User: The target is a response regulatory domain-containing protein from Pseudomonas.

Target sequence: MIVTWEGFLPIEGFVIVIEDDPTLRALMEEIVSDVGGTAISFGTADDALTYLLQTHEQCRLVIVDYGLPGQIQGIEFIEMVGSRWPSTSAILTSGYLIDPETIPASSIYLHKPWSLDDLVNAMASLLQPGCTVHKA

Starting minibinder: MKLLVTEEEYMELYDEVVRLYEEAKKSGSPEAKRARRRAFRRFMRLYHRLKRNGYKSFDDYFESLQ

Modelled complex:
């Protein structure tokens, strides 16, 4: 199903999605595409970091699951990205109970299950603060 | 001056991590995936060493040497 969102400004740079579940990963790619973004997705933060290290293109936003296979978990990934690429925004997703003090202050947290609206509104809040979006 | 890592050592490890990532992606073989994981583990051990010494990133560390 294609849902159209109005009020999104052009998104400069690509959006990284890190989600181990391939079905949810594909859904998140669709949501990013529906709002005009370019999604690049990975099943691990290890692979996403390696991609970021070699690319010259701007990453505007990372959407990353808390618990991931591999060596890097979601919170450490957000911290590494924030230190190296301070202009990149972050959304942390999780199905587990998370100590709020461990969540990076600059990120938005979404607890699973989140709705399509929850994700799109979190994206808008980070990418265009003060500019509302709505379903067409 | 005592260095945590030289630029040459960092670049060699960086290049190896990227190369093995591409090789594992292309081949998909268990051997390539293991080599990639080992190189990435070495890279992360170095990163954590820098963090323990007060640096936030490799860029932060190398800038501090200038």
């Amino acid at each position: 199903m294609i849902v159209t969102w109005e009020g999104f400004l052009p998104i400069e740079g690509f959006v990284i999605v890190i989600e181990d579940d391939p079905t949810l990963r594909a859904l998140m790619e669709e949501i990013v595409s529906d709002v005009g973004g370019t999604a690049i997705s990975f099943g691990t933060a290890d692979d996403a970091l390696t991609y970021l290290l070699q690319t010259h293109e701007q990453c505007r936003l990372v959407i990353v699951d808390y618990g991931l296979p591999g060596q890097i978990q979601g919170i450490e990934f957000i911290e590494m990205v924030g230190s190296r690429w301070p202009s990149t925004s972050a959304i942390l997703t999780s199905g587990y109970l998370i100590d709020p003090e461990t969540i990076p202050a600059s990120s938005i947290y979404l607890h699973k299950p989140w709705s399509l609206d929850d994700l799109v509104n979190a994206m808008a809040s980070l990418l265009q603060p003060g500019c509302t979006v709505h379903k067409a | 001056m005592k260095l945590l890592v030289t630029e040459e050592e960092y670049m060699e490890l960086y290049d190896e991590v990227v190369r093995l990532y591409e090789e594992a992606k292309k081949s998909g073989s268990p051997e390539a995936k293991r080599a990639r994981r080992r190189a990435f583990r070495r890279f992360m051990r170095l990163y954590h060493r820098l963090k323990r010494n007060g640096y936030k990133s490799f860029d932060d560390y190398f800038e501090s040497l200038q």

Expert: All structures and outcomes here are computed predictions, not measurements.

User: What does Y21W+R36L+M44L+Y47F do to the binder?

Expert: Y21 rests on target D47 and T50, while R36 forms a salt bridge with target D47 and hydrogen bonds to T50 and the D46 backbone. M44 and Y47 touch target M80, and M44 also reaches I72. Predicted affinity falls sharply. The model finds no reliable binding position; losing the arginine's polar bonds may contribute, but no mutation is isolated.

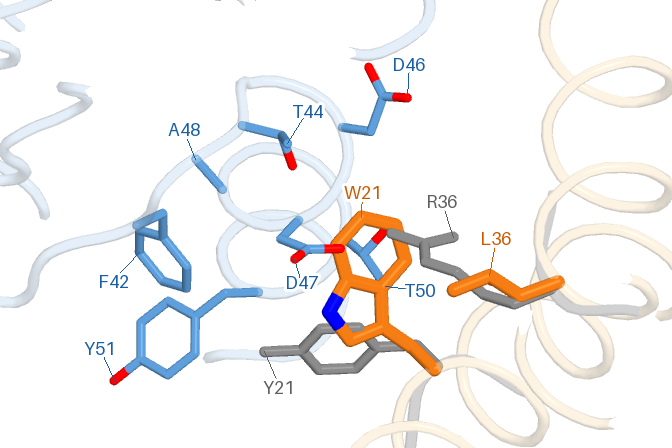
Y21W+R36L is overlaid on the earlier pose near target D46, D47 and T50, with old side chains gray, new ones orange and target residues blue. Here and below, any dashes link polar atoms that lie close in one sampled model; the text counts only contacts that most of the models share.

User: What about just Y21W+Y47F?

Expert: These replace the tyrosines lying against target D47, T50 and M80. By the model, this variant is much less likely to bind than the start. Its placement is uncertain even with binder R36 and M44 intact, so the bulkier ring at 21, the missing hydroxyl at 47, or both may be responsible.

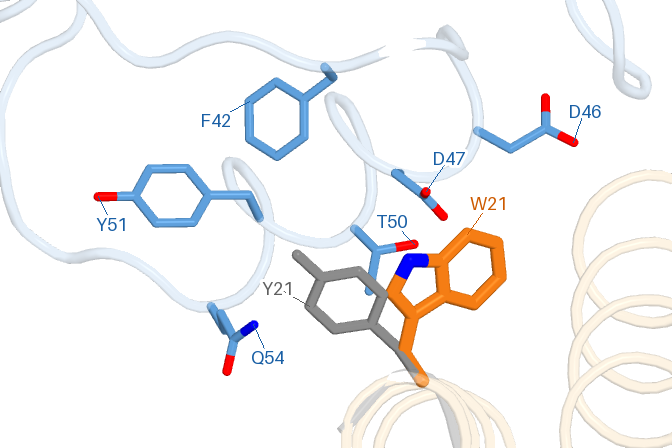
Y21W is overlaid on the earlier pose beside target D47, T50 and Y51.

User: How does V17T fare?

Expert: V17, on the first helix, only grazes target T50. The mutation is predicted to diminish binding. Threonine makes the same faint contact, so the interface offers no explanation, though a polar group may suit the binder's own packing less well.

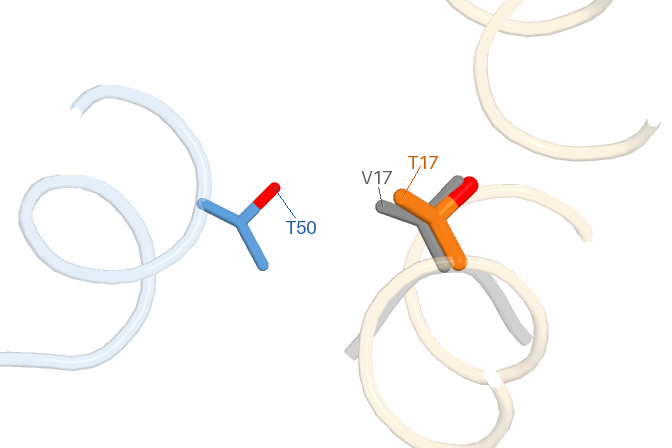
V17T is shown beside target T50.

User: And F43Y?

Expert: F43, on the second helix, lies against target L53. Predicted affinity rises sharply, making this the best design so far, and Y43 is carried forward. Tyrosine touches the same leucine with no new hydrogen bond to the target, so the contacts do not explain the gain.

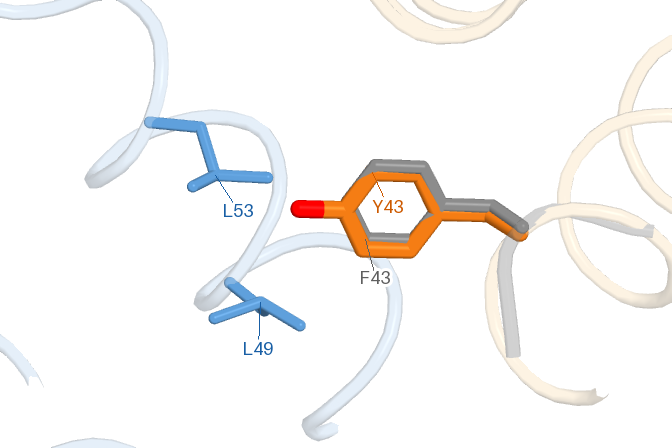
F43Y is shown with target L49 and L53.

User: What happens on adding Y21F+R41K?

Expert: Y21 covers target D47 and T50, and R41 leans on target Q71. The pair comes out behind the F43Y design in the prediction. Both replacements keep those contacts, leaving the cause unclear; the tyrosine hydroxyl or arginine's broader charged group may suit these polar surroundings better.

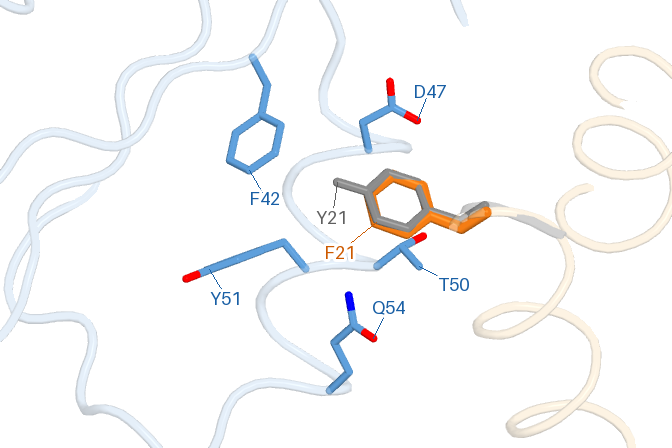
Y21F is shown near target D47, T50 and Y51.

User: What does M44Y do?

Expert: M44 sits against a hydrophobic patch formed by target I72 and M80. The swap is predicted to be very harmful. No dependable pose emerges, perhaps because a rigid ring with a polar tip cannot fit where flexible methionine does.

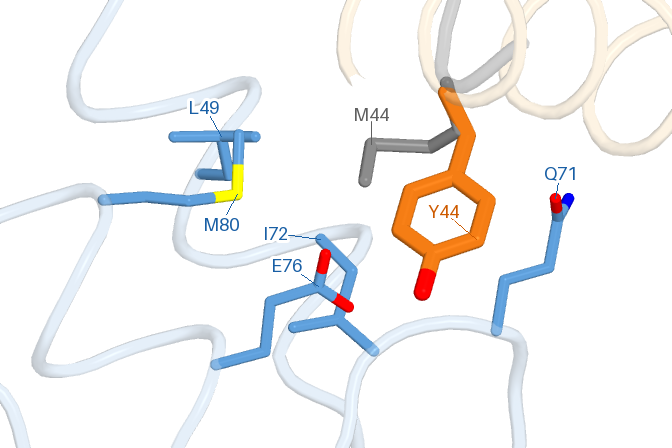
M44Y is overlaid on the earlier pose near target I72, E76 and M80.

User: How about E22M+Y47Q+H48Y+D59K?

Expert: E22 and H48 hydrogen-bond to target Q54 and E76 respectively, Y47 touches target M80, and D59 forms a salt bridge with target R84. This variant lands far behind the best design so far in the prediction. The model cannot place it with confidence. Putting a positive lysine near target R84 is one plausible cost among several.

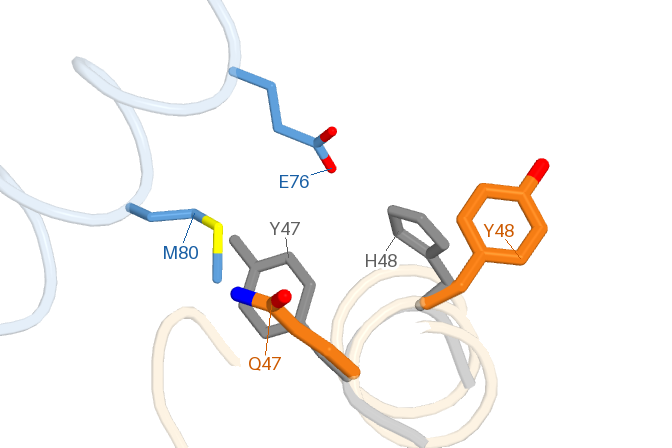
Y47Q+H48Y is overlaid on the earlier pose beside target E76 and M80.

User: What comes of Y14K+Y21L+R41S+Y47F?

Expert: Y14 touches target L53 and hydrogen-bonds to its backbone. Y21 meets target D47 and T50, R41 meets target Q71, and Y47 meets target M80. Predicted affinity drops steeply. The new residues keep those neighbors, and S41 gains a hydrogen bond to target Q71, but the backbone bond disappears, as does the bond from binder E22 to target Q54. Those losses or the altered aromatic side chains may matter; this trial cannot separate them.

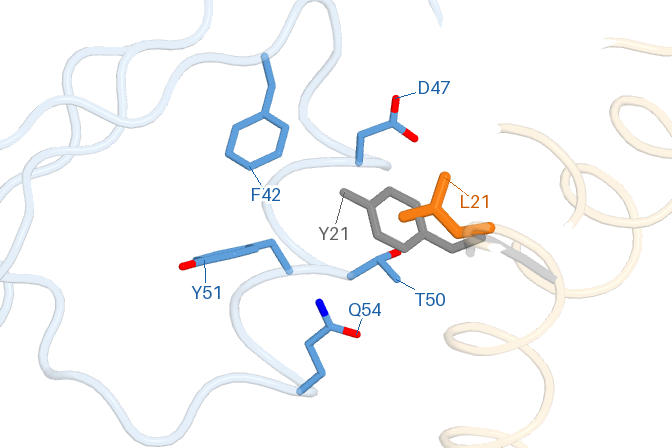
Y21L is shown near target D47, T50 and Q54.

User: And Y14S alone?

Expert: This removes the ring and hydroxyl that engage target L53. The change is predicted to be harmless but brings no gain, so Y14 stays. Serine hardly reaches the leucine, suggesting that both the ring and its backbone hydrogen bond are dispensable.

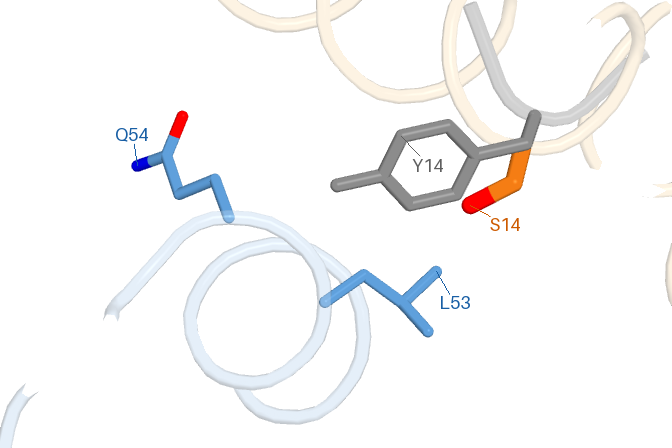
Y14S is shown with target L53 and Q54.

User: What does F40R+K51Y give?

Expert: F40 nestles among target D46, L49 and I72, whereas binder K51 has no consistent partner. The variant is far less likely to bind, by the model. It has no trustworthy pose. A charge may be poorly tolerated beside target L49 and I72, although K51Y could also contribute.

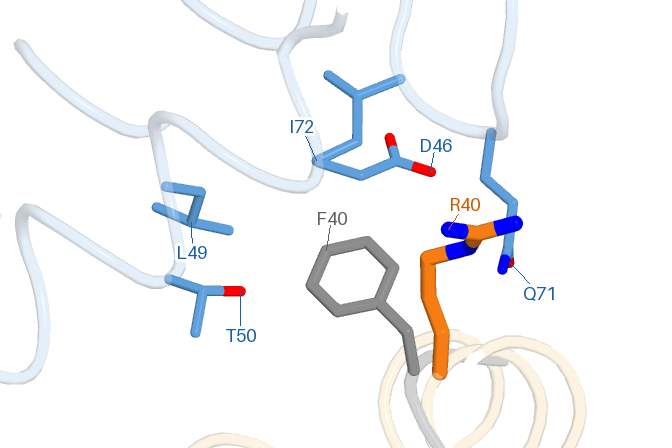
F40R is overlaid on the earlier pose among target D46, L49 and I72.

User: What about V18L+Y43N?

Expert: V18 touches target Q54, and Y43 rests on target L53. Together the mutations are predicted to diminish binding greatly. The complex is too uncertain to read contacts from, but small, polar asparagine probably covers the leucine poorly. The larger residue at 18 may also interfere.

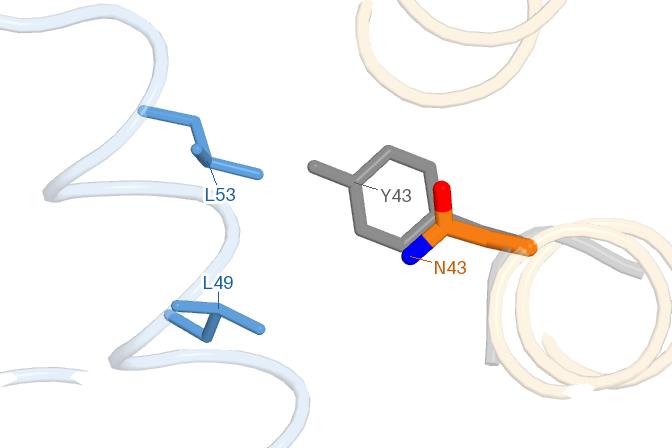
Y43N is overlaid on the earlier pose beside target L49 and L53.

User: How does R36W+F40L do?

Expert: R36 makes polar bonds to target D46, D47 and T50, and F40, a helical turn away, contacts target D46, L49 and I72. The pair is predicted to boost binding and joins F43Y in the best design so far.

W36 lies across all three of the arginine's partners and keeps a hydrogen bond to target T50, while L40 touches target D46 and Q71. Binder V18 now reaches target L53 and Y21 hydrogen-bonds to target D47, though E22 loses its bond to target Q54. Broad packing may compensate for the lost salt bridge, with the smaller leucine perhaps making room.

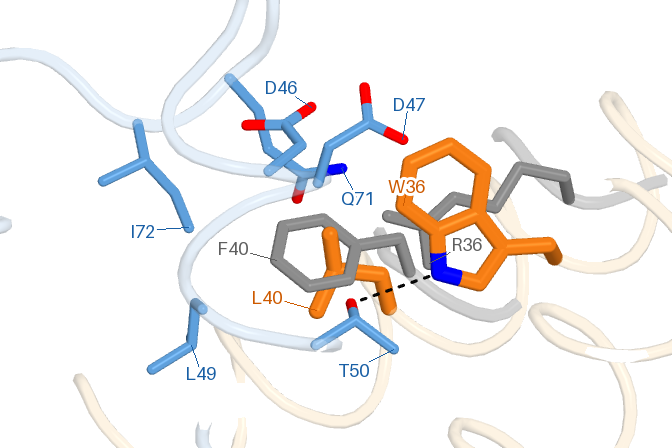
R36W+F40L is shown with target D46, D47, T50 and Q71.

User: From there, what does V18L+Y21Q+Y43S+D59G do?

Expert: V18 contacts target L53 and Q54, Y21 engages target D47 and T50, Y43 covers target L53, and D59 pairs with target R84. Predicted affinity plunges. The model settles on no clear arrangement, plausibly because two aromatic contacts and a salt bridge go at once. Glycine may also loosen the third helix.

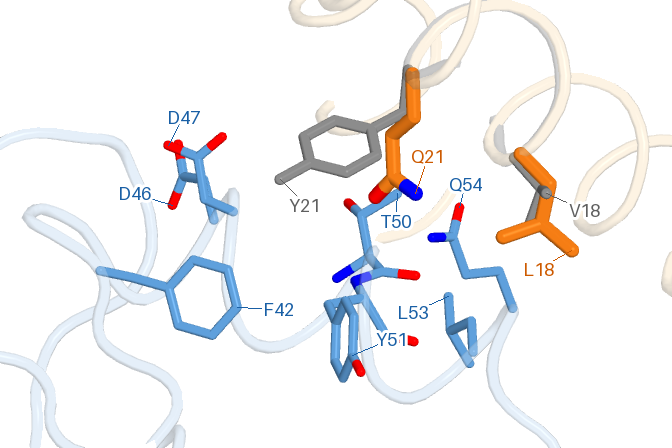
V18L+Y21Q is overlaid on the earlier pose near target D47, T50, L53 and Q54.

User: And Y14T+Y21W+K51R+S64A?

Expert: Y14 engages target L53, and Y21 touches target D47 and T50, hydrogen-bonding to the former. Binder K51 and S64 have no steady partners. This set comes out ahead in the prediction, and all four mutations are carried forward.

T14 still touches target L53. W21 retains the bond to target D47 and spreads over T50 and Y51, while R51 brushes target S83 and A64 makes no lasting contact. Binder Y10 gains a hydrogen bond to target R84, Y43 reaches target L49, and V17 settles against target T50 as W36 loses its packing there. Tryptophan's wider ring may help, but Y21W also appears in two strongly disfavored variants, so either its surroundings matter or their shared Y47F is the liability.

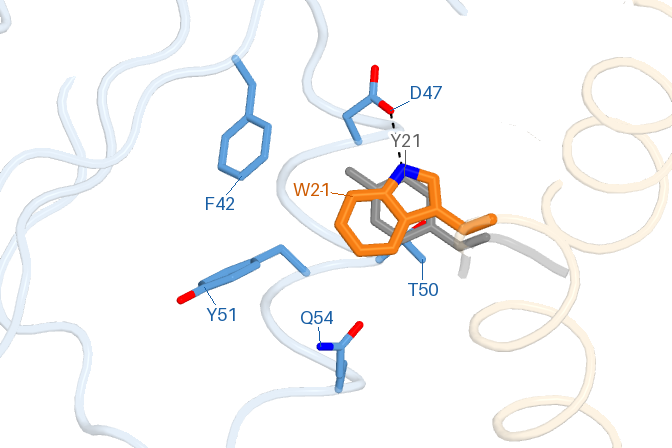
Y21W is shown with target F42, D47, T50 and Y51.

User: What is the effect of L40V?

Expert: L40 touches target D46 and Q71. Predicted affinity is about unchanged, and leucine stays. Valine keeps only the D46 contact, while binder W21 gains one with target F42. With W36 present, position 40 apparently needs little bulk.

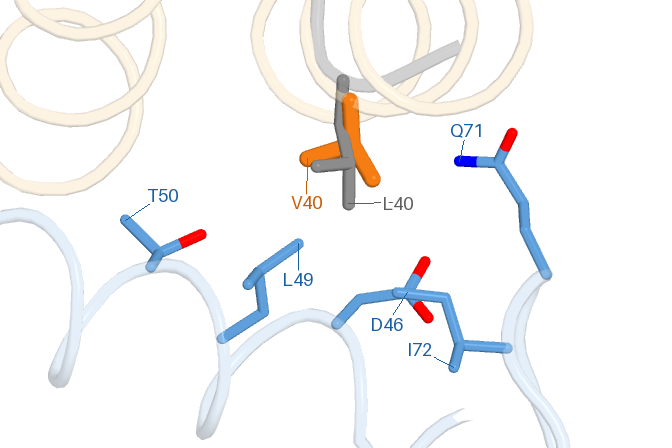
L40V is shown near target D46, L49 and Q71.

User: How about Y43F+H48R?

Expert: Y43 lies on target L49 and L53, and H48 hydrogen-bonds to target E76. The pair comes out roughly level in the prediction and is not kept. F43 touches both leucines, while R48 forms a salt bridge with target E76 and a hydrogen bond to the Q71 backbone. Given the earlier gain from F43Y, arginine may offset the lost hydroxyl, or that hydroxyl may matter less here.

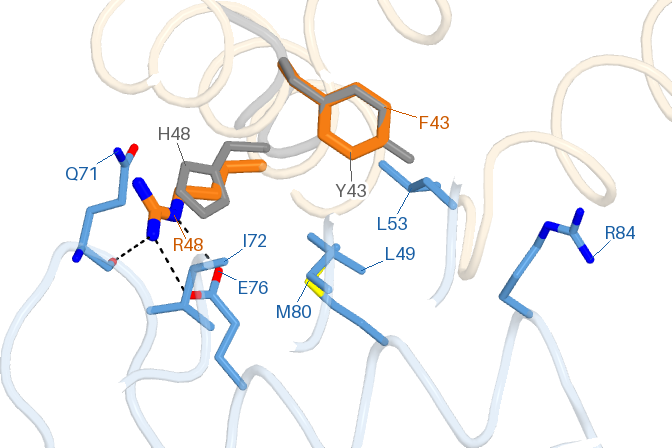
Y43F+H48R is shown with target L49, L53, Q71 and E76.

User: What does E22Q change?

Expert: In the best design so far, E22 only skims target Q54. The mutation is predicted to be neutral, so E22 remains. Glutamine forms a hydrogen bond to that residue, which may add little because water can satisfy the same groups.

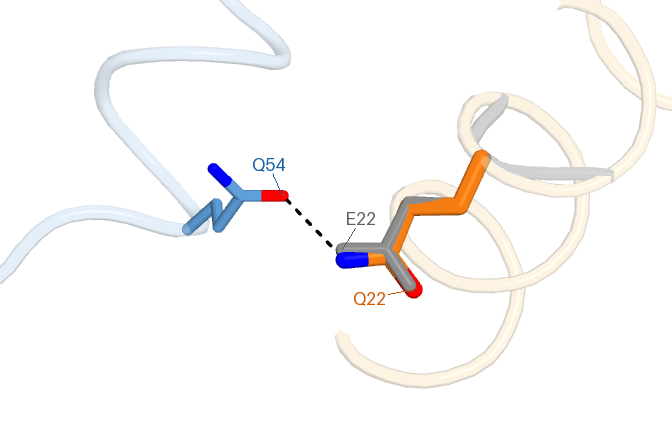
E22Q is shown beside target Q54.

User: Which design is best overall?

Expert: It carries Y14T+Y21W+R36W+F40L+F43Y+K51R+S64A. Its modelled interface is confident, and it is predicted to be far more likely to bind than the start.

Final sequence: MKLLVTEEEYMELTDEVVRLWEEAKKSGSPEAKRAWRRALRRYMRLYHRLRRNGYKSFDDYFEALQ

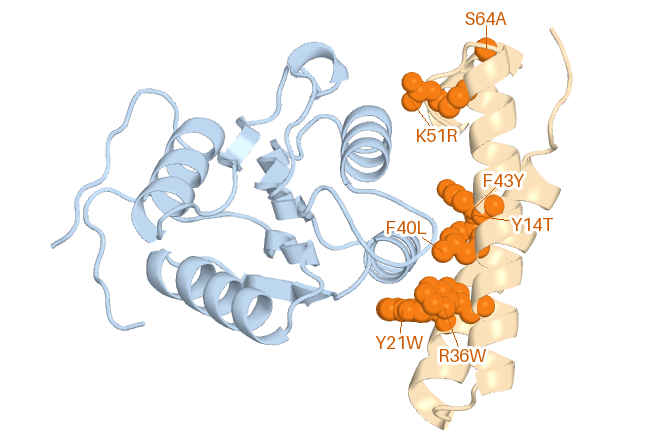
The final complex shows the target in pale blue and the binder in pale orange, with side chains that differ from the start as orange spheres.

User: What does this target want from a binder?

Expert: The predictions favor aromatic side chains with polar groups along the target helix spanning D46 to Q54. Binder W21 and W36 combine packing with hydrogen bonds to target D47 and T50, though neither is tested alone. Y43 covers target L49 and L53 and is the only gain traced to a single mutation. Valine is preferred to threonine at binder position 17, leucine or valine serves at 40, and 14 and 22 show some latitude.

At target I72 and M80, the predictions favor flexible binder M44 over tyrosine. Binder Y47 also covers M80, and every variant replacing it falls far behind, although always with other mutations. Polar partners complete the interface: histidine, or possibly arginine, at binder 48 for target E76, and binder Y10 and D59 for target R84.

On the weaker evidence of combined mutations, the predictions argue against small polar residues at binder position 43, arginine at 40 and removing the negative charge at 59.